# Antibody recognition of a plastocyanin/azurin family protein

The surface covered by the antibody was a stretch of loop and strand in which aromatic side chains lay among acidic ones, bordered by a loop carrying lysine and arginine. It belonged to a plastocyanin/azurin family copper-binding protein from Pseudomonadota.

Target: MLNKSITIFIAFLLSLSASANEMANVSIKKFEFIPKEITVKKGTKIRWTNNEKRQYHNVWFEEQGVPEPDYFFPEEYFEMEFNEVGTFPYRCGPHPKMTGVVIVTD

Starting antibody Fv: VH: EVQLVESGGGLVQPGGSLRLSCAASGFTEGGGRMNWVRQAPGKGLEWVANIYGKESTTYYVDSVRGRFTISRDNAKNSLYLQMNSLRAEDTAVYYCARIERGVIYGETTEKTYWGQGTLVTVSS VL: DIQMTQSPSTLSASVGDRVTITCRASQSGISRYAWYQQKPRKAPKLLIYKASTLQSGVPSRFSGSGSGTEFTLTISSLQPDDFATYYCQQSNIDGITFGGGTKVEIK

A model of the two together, with the target as the first chain:
Amino acid sequence: MLNKSITIFIAFLLSLSASANEMANVSIKKFEFIPKEITVKKGTKIRWTNNEKRQYHNVWFEEQGVPEPDYFFPEEYFEMEFNEVGTFPYRCGPHPKMTGVVIVTD
Amino acid sequence: EVQLVESGGGLVQPGGSLRLSCAASGFTEGGGRMNWVRQAPGKGLEWVANIYGKESTTYYVDSVRGRFTISRDNAKNSLYLQMNSLRAEDTAVYYCARIERGVIYGETTEKTYWGQGTLVTVSS
Amino acid sequence: DIQMTQSPSTLSASVGDRVTITCRASQSGISRYAWYQQKPRKAPKLLIYKASTLQSGVPSRFSGSGSGTEFTLTISSLQPDDFATYYCQQSNIDGITFGGGTKVEIK
Repeated sequence: MLNKSITIFIAFLLSLSASANEMANVSIKKFEFIPKEITVKKGTKIRWTNNEKRQYHNVWFEEQGVPEPDYFFPEEYFEMEFNEVGTFPYRCGPHPKMTGVVIVTD
Repeated sequence: EVQLVESGGGLVQPGGSLRLSCAASGFTEGGGRMNWVRQAPGKGLEWVANIYGKESTTYYVDSVRGRFTISRDNAKNSLYLQMNSLRAEDTAVYYCARIERGVIYGETTEKTYWGQGTLVTVSS
Repeated sequence: DIQMTQSPSTLSASVGDRVTITCRASQSGISRYAWYQQKPRKAPKLLIYKASTLQSGVPSRFSGSGSGTEFTLTISSLQPDDFATYYCQQSNIDGITFGGGTKVEIK
């Protein structure tokens, strides 16, 4: 119980800290989403910022059946509000090895 | 309220130099794609240069390449244009412009911010 | 460099007229297109971005259309406040190019 309770409390505390700002951030650099995995509370808005020197990207939740979104350039961003609990993998459209995941909790 | 304010314009002889400044205030995040755009008297808009990214990536219109240098200080929220070897055809109002673009839930949004301009006159 | 060819350079019109301004890009690619309005001694004002999306606070009589290399700005019924100079703008990862401008004057 103590080891499982500690893990649960740490994950809950990290989740609550992210949700306390109502905005979470993911950086894009060197063809990576940083962090690759992010956990947020339901209702959180996430902003992906393109921090590349010279490369456009997008954030495509392909498994959700949505169309590939527009690209954004360095110093531009993609934003999305997450209002449903679940696990949402995503990728960059032109760069299929650039992957990430959003985990939404209550 | 967001604001861009240019300064440093004036009268200068051909071959001279000027340094333009643009002070940015009211933005929640520093950086963004920053631009200089000029307009000669009675003429259209001409983009001059931009700067973006933490590594300060820069691009210039061909007519100023090698003579003008764009730079910025993100800690001071300031944008600069060093203009060397000035020519009569560089006479213009110089605008500072910030372009913020985002994709929100698959839809592109755009906000643009312009200063009031500063006049540069290159004349004997 | 991408070039933007804007026409006409000057247009005389009356209040209530439909006005159309055309812009052609020298090449296509991953680019964005916008329309600006400028009045004398004022900074340009964004009207339309992403070729056809109306900026907040811009009257619905303004519309944009086009794809590829040809783009249009339409004012469905010209109003007194609309006498100004209009510029198309292309942007890409490298930079920005403006069209030469269209001055809309009262007939």

Every structure was modelled, and every effect on binding was a computational judgement of the modelled interface, not a measurement. Residues of the antibody's heavy and light chains carry the prefixes H: and L: and are numbered sequentially along each chain; target residues have no prefix. Each round was compared with the template, the best design up to that point.

1. H:V103Y + H:T108K, both in CDR-H3, was predicted to impair binding. H:Val103 had rested against Asp70 and Phe78 while its backbone paired with the target strand at Tyr77 and Glu79, and H:Thr108 had hydrogen-bonded to Asp70. The variant could not be placed reliably on the target, so neither change could be singled out.

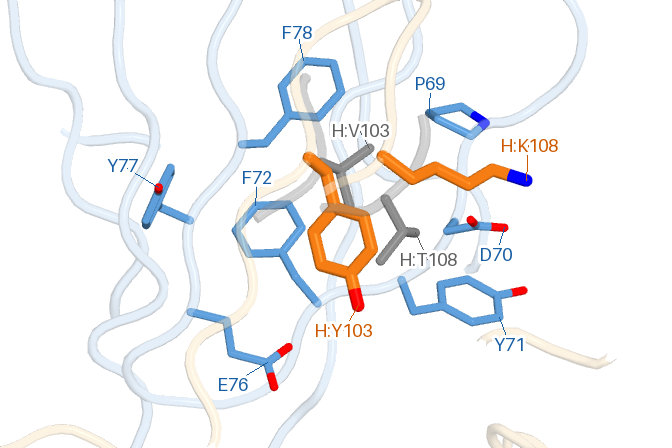
H:V103Y + H:T108K near Asp70, Tyr77 and Phe78, with old side chains gray, new ones orange and target residues blue. Here and below, any dashes link polar atoms that lie close in one sampled model; the description keeps to bonds found in a majority of the models.

2. H:Y52G + H:R101Q, in CDR-H2 and CDR-H3, left predicted binding about level, and the template stayed. Glycine gave up the tyrosine's contact with Pro74. Glutamine still lay against Glu76 but lacked the arginine's salt bridge and its backbone bond to Tyr77. H:Gly32 also lost its bond to Glu75, although a new salt bridge between H:Glu55 and Lys29 may have compensated.

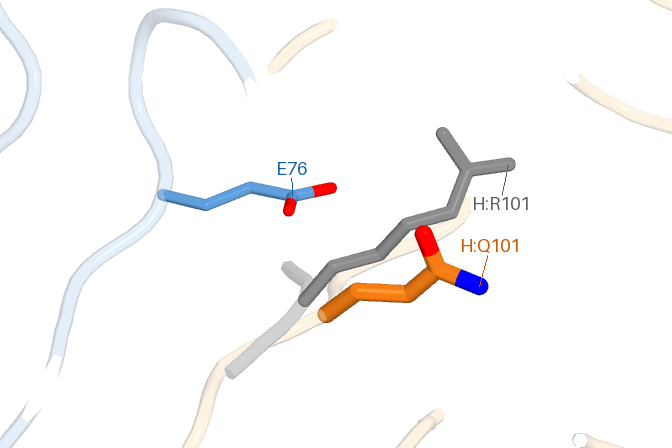
H:R101Q beside Glu76.

3. H:T57E + H:G102Q was predicted to improve binding and became the template. In CDR-H2, a threonine that had only grazed Lys53 gave way to a glutamate with the reach and charge to form a salt bridge. In CDR-H3, glutamine supplied a side chain to lie against Tyr77. H:Lys54 also gained hydrogen bonds to Asn51 and Glu75, while H:Arg33 lost its bond to the Pro74 backbone. Either change could have contributed.

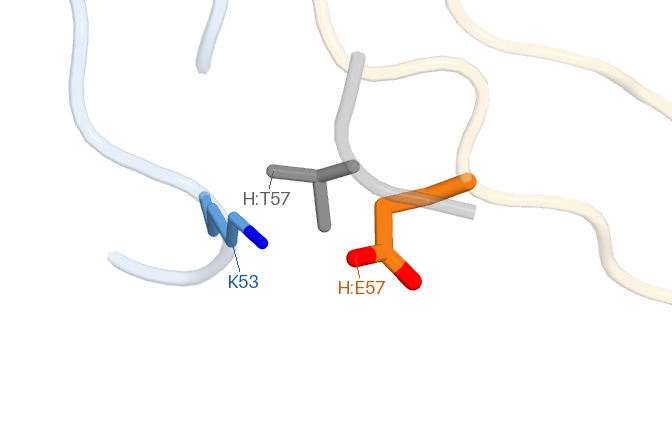
H:T57E beside Lys53.

4. H:Y52I + H:E57T came out behind in the prediction. Isoleucine kept the contact with Pro74 but not the one with Glu75, and returning to threonine removed the Lys53 salt bridge. Since even glycine had been accommodated at H:52 in round 2, the lost charge pair seemed the likelier cause.

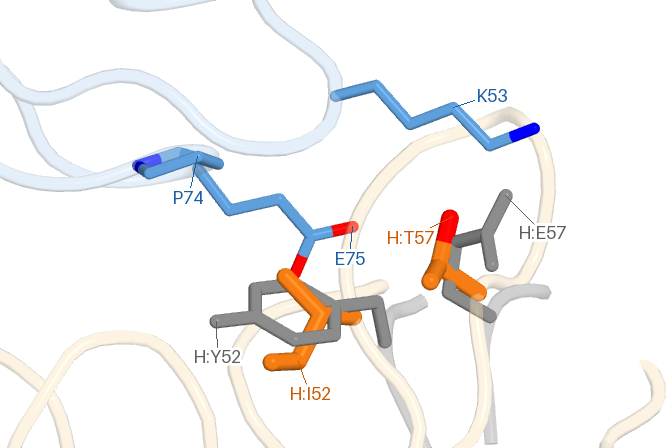
H:Y52I + H:E57T with Lys53, Pro74 and Glu75.

5. H:Y52F + H:K54S, both in CDR-H2, was predicted to be tolerated but was not adopted. Phenylalanine covered Pro74 and Glu75 as tyrosine had, suggesting that the hydroxyl was dispensable. Serine lost the lysine's bond to Asn51 but preserved the hydrogen bond to Glu75, which ran through the backbone. CDR-H3 gained contacts with Phe72 and Asp70, though H:Glu107 came close to the like charge of Asp70.

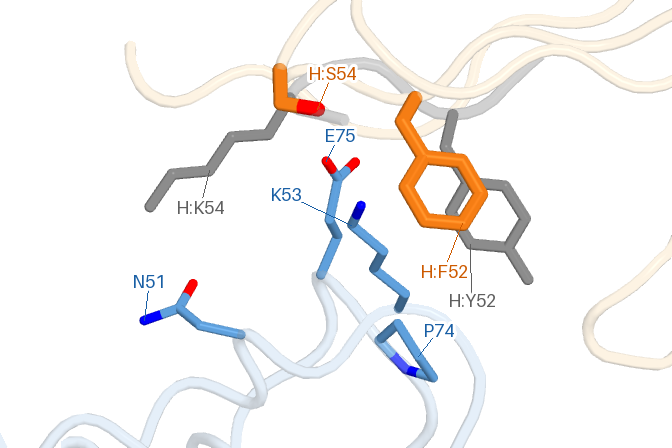
H:Y52F + H:K54S with Asn51, Pro74 and Glu75.

6. For H:V103Y + L:I93E, the prediction was essentially unchanged, as was the template. The tyrosine extended the valine's contacts to Phe72, Glu76 and Tyr77 and hydrogen-bonded to Glu76, so a large ring could fit here. In CDR-L3, however, glutamate only skimmed the Arg54, Phe73 and Pro74 surface that isoleucine had covered, and L:Arg32 let go of Phe73 and Glu76. A gain on one chain may have cancelled a loss on the other.

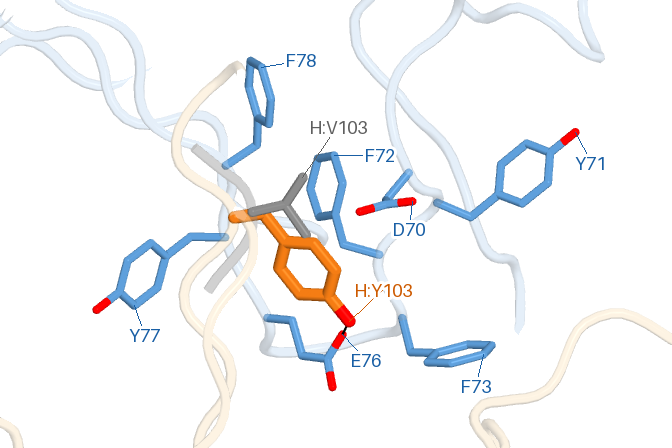
H:V103Y among Asp70, Phe72, Glu76, Tyr77 and Phe78.

7. H:R33W + H:E55K was expected to hurt binding. Tryptophan in CDR-H1 settled against Phe73, which arginine had scarcely reached. But the charge reversal in CDR-H2 came with a looser hold on Glu75: the backbone bonds from H:55 and H:Lys54 disappeared, as did the contact from H:Tyr52. These losses apparently outweighed the tryptophan contact and new CDR-H3 bonds to Asp70.

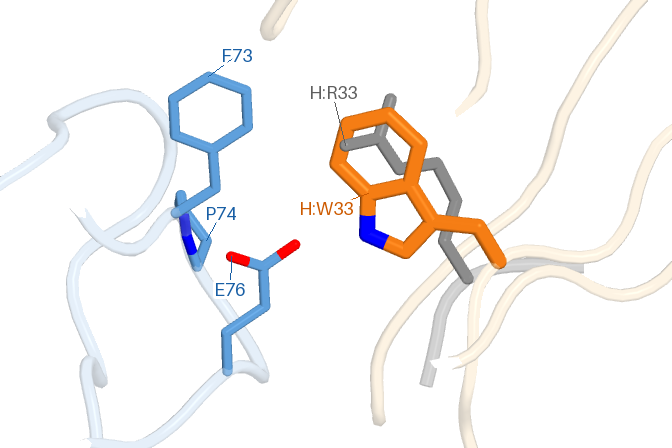
H:R33W near Phe73, Pro74 and Glu76.

8. H:Y52K + L:I93W was predicted to be severely damaging, and no dependable binding pose emerged. Both original side chains had touched Pro74, with L:Ile93 also meeting Arg54, Gln55 and Phile73's ring. A charge at one position and a bulky indole at the other may have disrupted this shared patch, though their effects could not be separated.

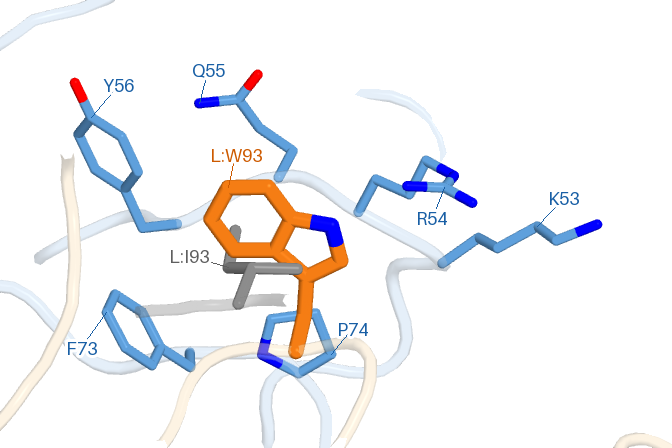
L:I93W near Arg54, Gln55, Phe73 and Pro74.

9. H:G53Y + H:V103I came out ahead in the prediction and was carried forward. Isoleucine kept the valine's contacts with Asp70 and Phe78, reached Phe72, and paired through its backbone with Tyr77 as well as Glu79. A slightly larger β-branched side chain plausibly suited both the aromatic surroundings and the strand geometry. H:Tyr53 made only the backbone bond to Glu75 that glycine had made. Elsewhere, L:Ile93 reached Tyr56 and H:Lys54 lost its bond to Asn51.

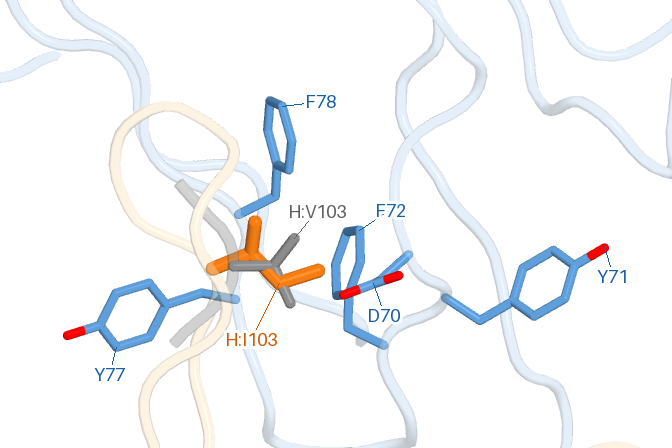
H:V103I with Asp70, Phe72, Tyr77 and Phe78.

10. H:E100D + H:Y105A, both in CDR-H3, was predicted to be advantageous and formed the next template. Neither acid at H:100 made lasting contact with the target. Alanine surrendered the tyrosine's contacts with Met80 and Glu81, including a hydrogen bond, but kept the backbone pairing with Glu79, while H:Glu57 drew closer against Lys53. The contacts did not readily explain the gain.

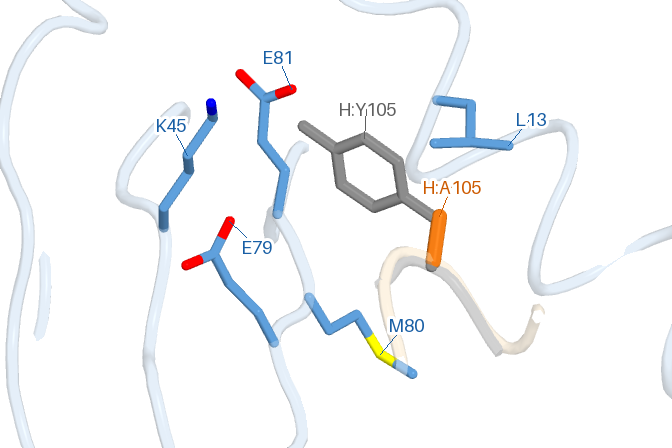
H:Y105A near Glu79, Met80 and Glu81.

11. With H:G32D + H:R101Q, binding was predicted to be impaired. Glutamine lost the salt bridge to Glu76 and this time hardly touched it. Aspartate in CDR-H1 remained as marginal to Glu75 as glycine had been, but brought a like charge near it. Because H:R101Q had been tolerated in round 2, the added acid or the altered template probably played a part.

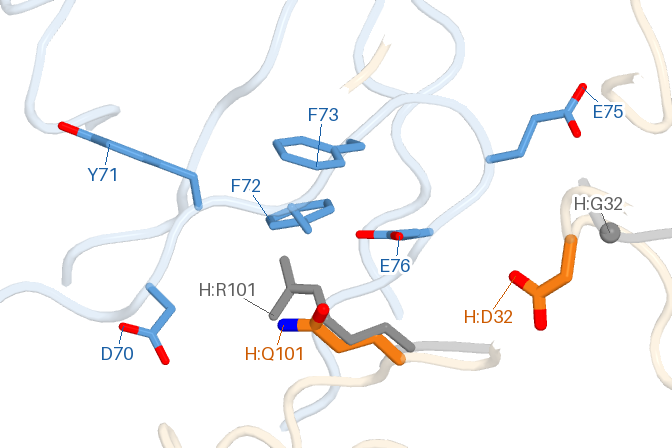
H:G32D + H:R101Q near Glu75 and Glu76.

12. H:R33D + H:R101E fell far behind in the prediction. H:Arg33 had only brushed Phe73, whereas H:Arg101 had been paired with Glu76. The variant found no trustworthy pose, plausibly because turning both arginines into acids set negative charge against the acidic Asp70, Glu75 and Glu76.

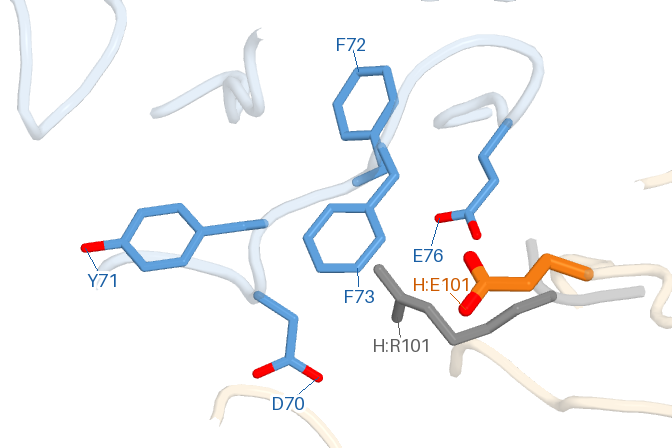
H:R101E near Asp70, Phe73 and Glu76, with the variant superimposed on the template's pose.

13. H:E29M + H:K54N was expected to hurt binding. In CDR-H1, uncharged methionine lost the glutamate's salt bridge to Arg47 and found no other partner. Asparagine retained the backbone bond to Glu75, as serine had in round 5, so suspicion fell mainly on the missing salt bridge. H:Arg101 and L:Ile93 also lost close contact with Glu76 and Phe73, respectively.

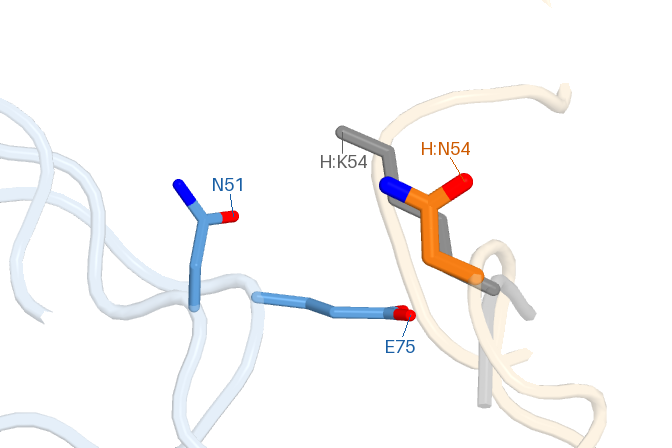
H:K54N near Asn51 and Glu75.

14. H:Y53G + L:S31M made no appreciable difference to the prediction, and the template was kept. Glycine held the same backbone bond to Glu75, and neither serine nor methionine in CDR-L1 engaged the target steadily. H:Lys54 and H:Glu55 gained contacts with Glu75, while H:Arg101 eased away from Glu76. The tyrosine's apparent dispensability suggested that H:Ile103 had supplied most of the gain in round 9.

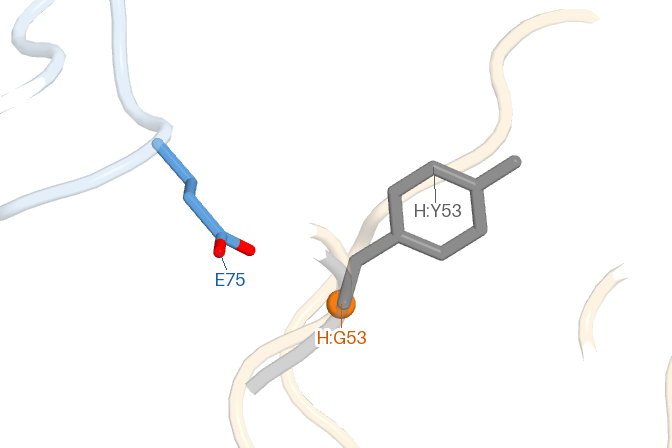
H:Y53G beside Glu75.

15. H:R33K + H:Y52F was predicted to be tolerated, without displacing the template. Lysine preserved the positive charge and stayed peripheral, grazing Glu75 instead of Phe73. Phenylalanine again reproduced the tyrosine's contacts with Pro74 and Glu75.

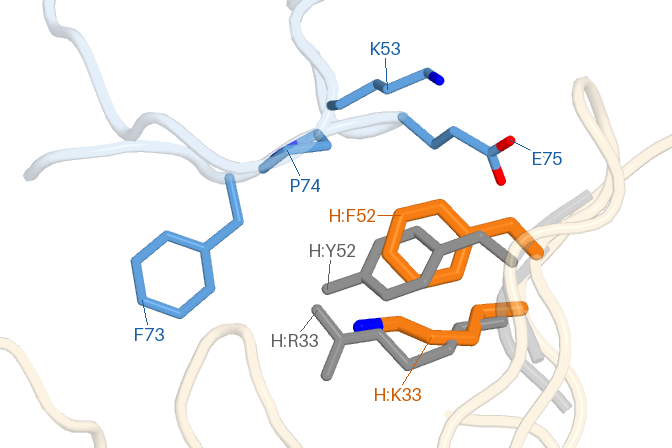
H:R33K + H:Y52F with Phe73, Pro74 and Glu75.

16. H:E29M + L:S91Y was predicted to impair binding greatly. The Arg47 salt bridge vanished again, the antibody shifted on the target, and H:Arg101 lost its close fit against Glu76. Tyrosine in CDR-L3 touched Phe73 no more than serine had. The penalty exceeded that of round 13, so the larger ring may have disturbed the arrangement of the loops.

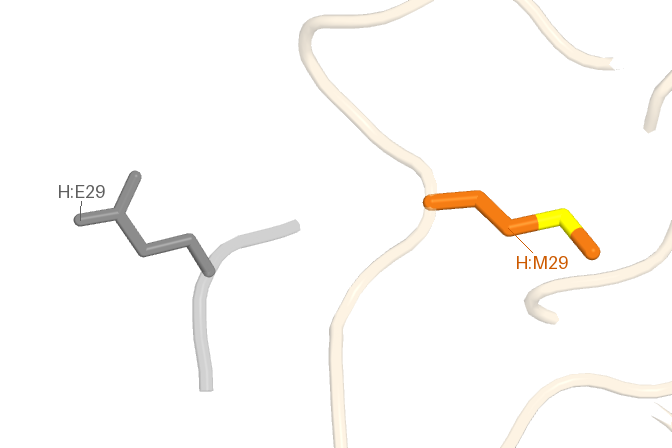
H:E29M, with the template superimposed on the variant's pose and no target residue near enough to draw.

The best design was the template from round 10, carrying H:G53Y + H:T57E + H:E100D + H:G102Q + H:V103I + H:Y105A. It came out far ahead of the starting antibody in the prediction, although its modelled interface was only moderately certain.

Final antibody Fv: VH: EVQLVESGGGLVQPGGSLRLSCAASGFTEGGGRMNWVRQAPGKGLEWVANIYYKESETYYVDSVRGRFTISRDNAKNSLYLQMNSLRAEDTAVYYCARIDRQIIAGETTEKTYWGQGTLVTVSS VL: DIQMTQSPSTLSASVGDRVTITCRASQSGISRYAWYQQKPRKAPKLLIYKASTLQSGVPSRFSGSGSGTEFTLTISSLQPDDFATYYCQQSNIDGITFGGGTKVEIK

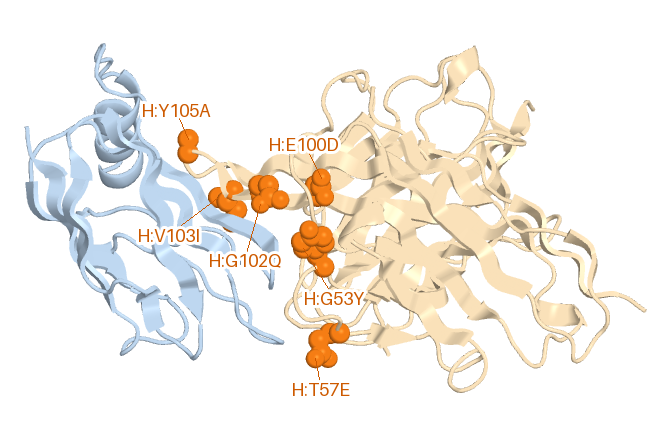
The final complex, with the target pale blue, the antibody pale orange and side chains that differ from the start as orange spheres.

The predictions favored a binder whose CDR-H3 paired through its backbone with Tyr77 and Glu79, with isoleucine at H:103 against Phe72 and Phe78 and glutamine at H:102 against Tyr77; alanine sufficed at H:105. The patch around Tyr56, Phe73 and Pro74 was covered by isoleucines at L:30 and L:93 and by a ring at H:52, where tyrosine and phenylalanine served alike. Glu75 was held by the CDR-H2 backbone, leaving latitude in the side chains at H:53 and H:54.

Around this core, the favored designs matched charges locally. Glutamates at H:29 and H:57 met Arg47 and Lys53, and L:Asp94 met Arg54, while H:Arg101 and L:Arg32 faced Glu76 and L:Lys50 faced Asp70. Since changes were always made in pairs, the cautions remained inferences. The predictions argued against removing the acids at H:29 and H:57, adding acids near Glu75 and Glu76, placing lysine at H:52, H:55 or H:108, and putting bulky rings at L:91 or L:93.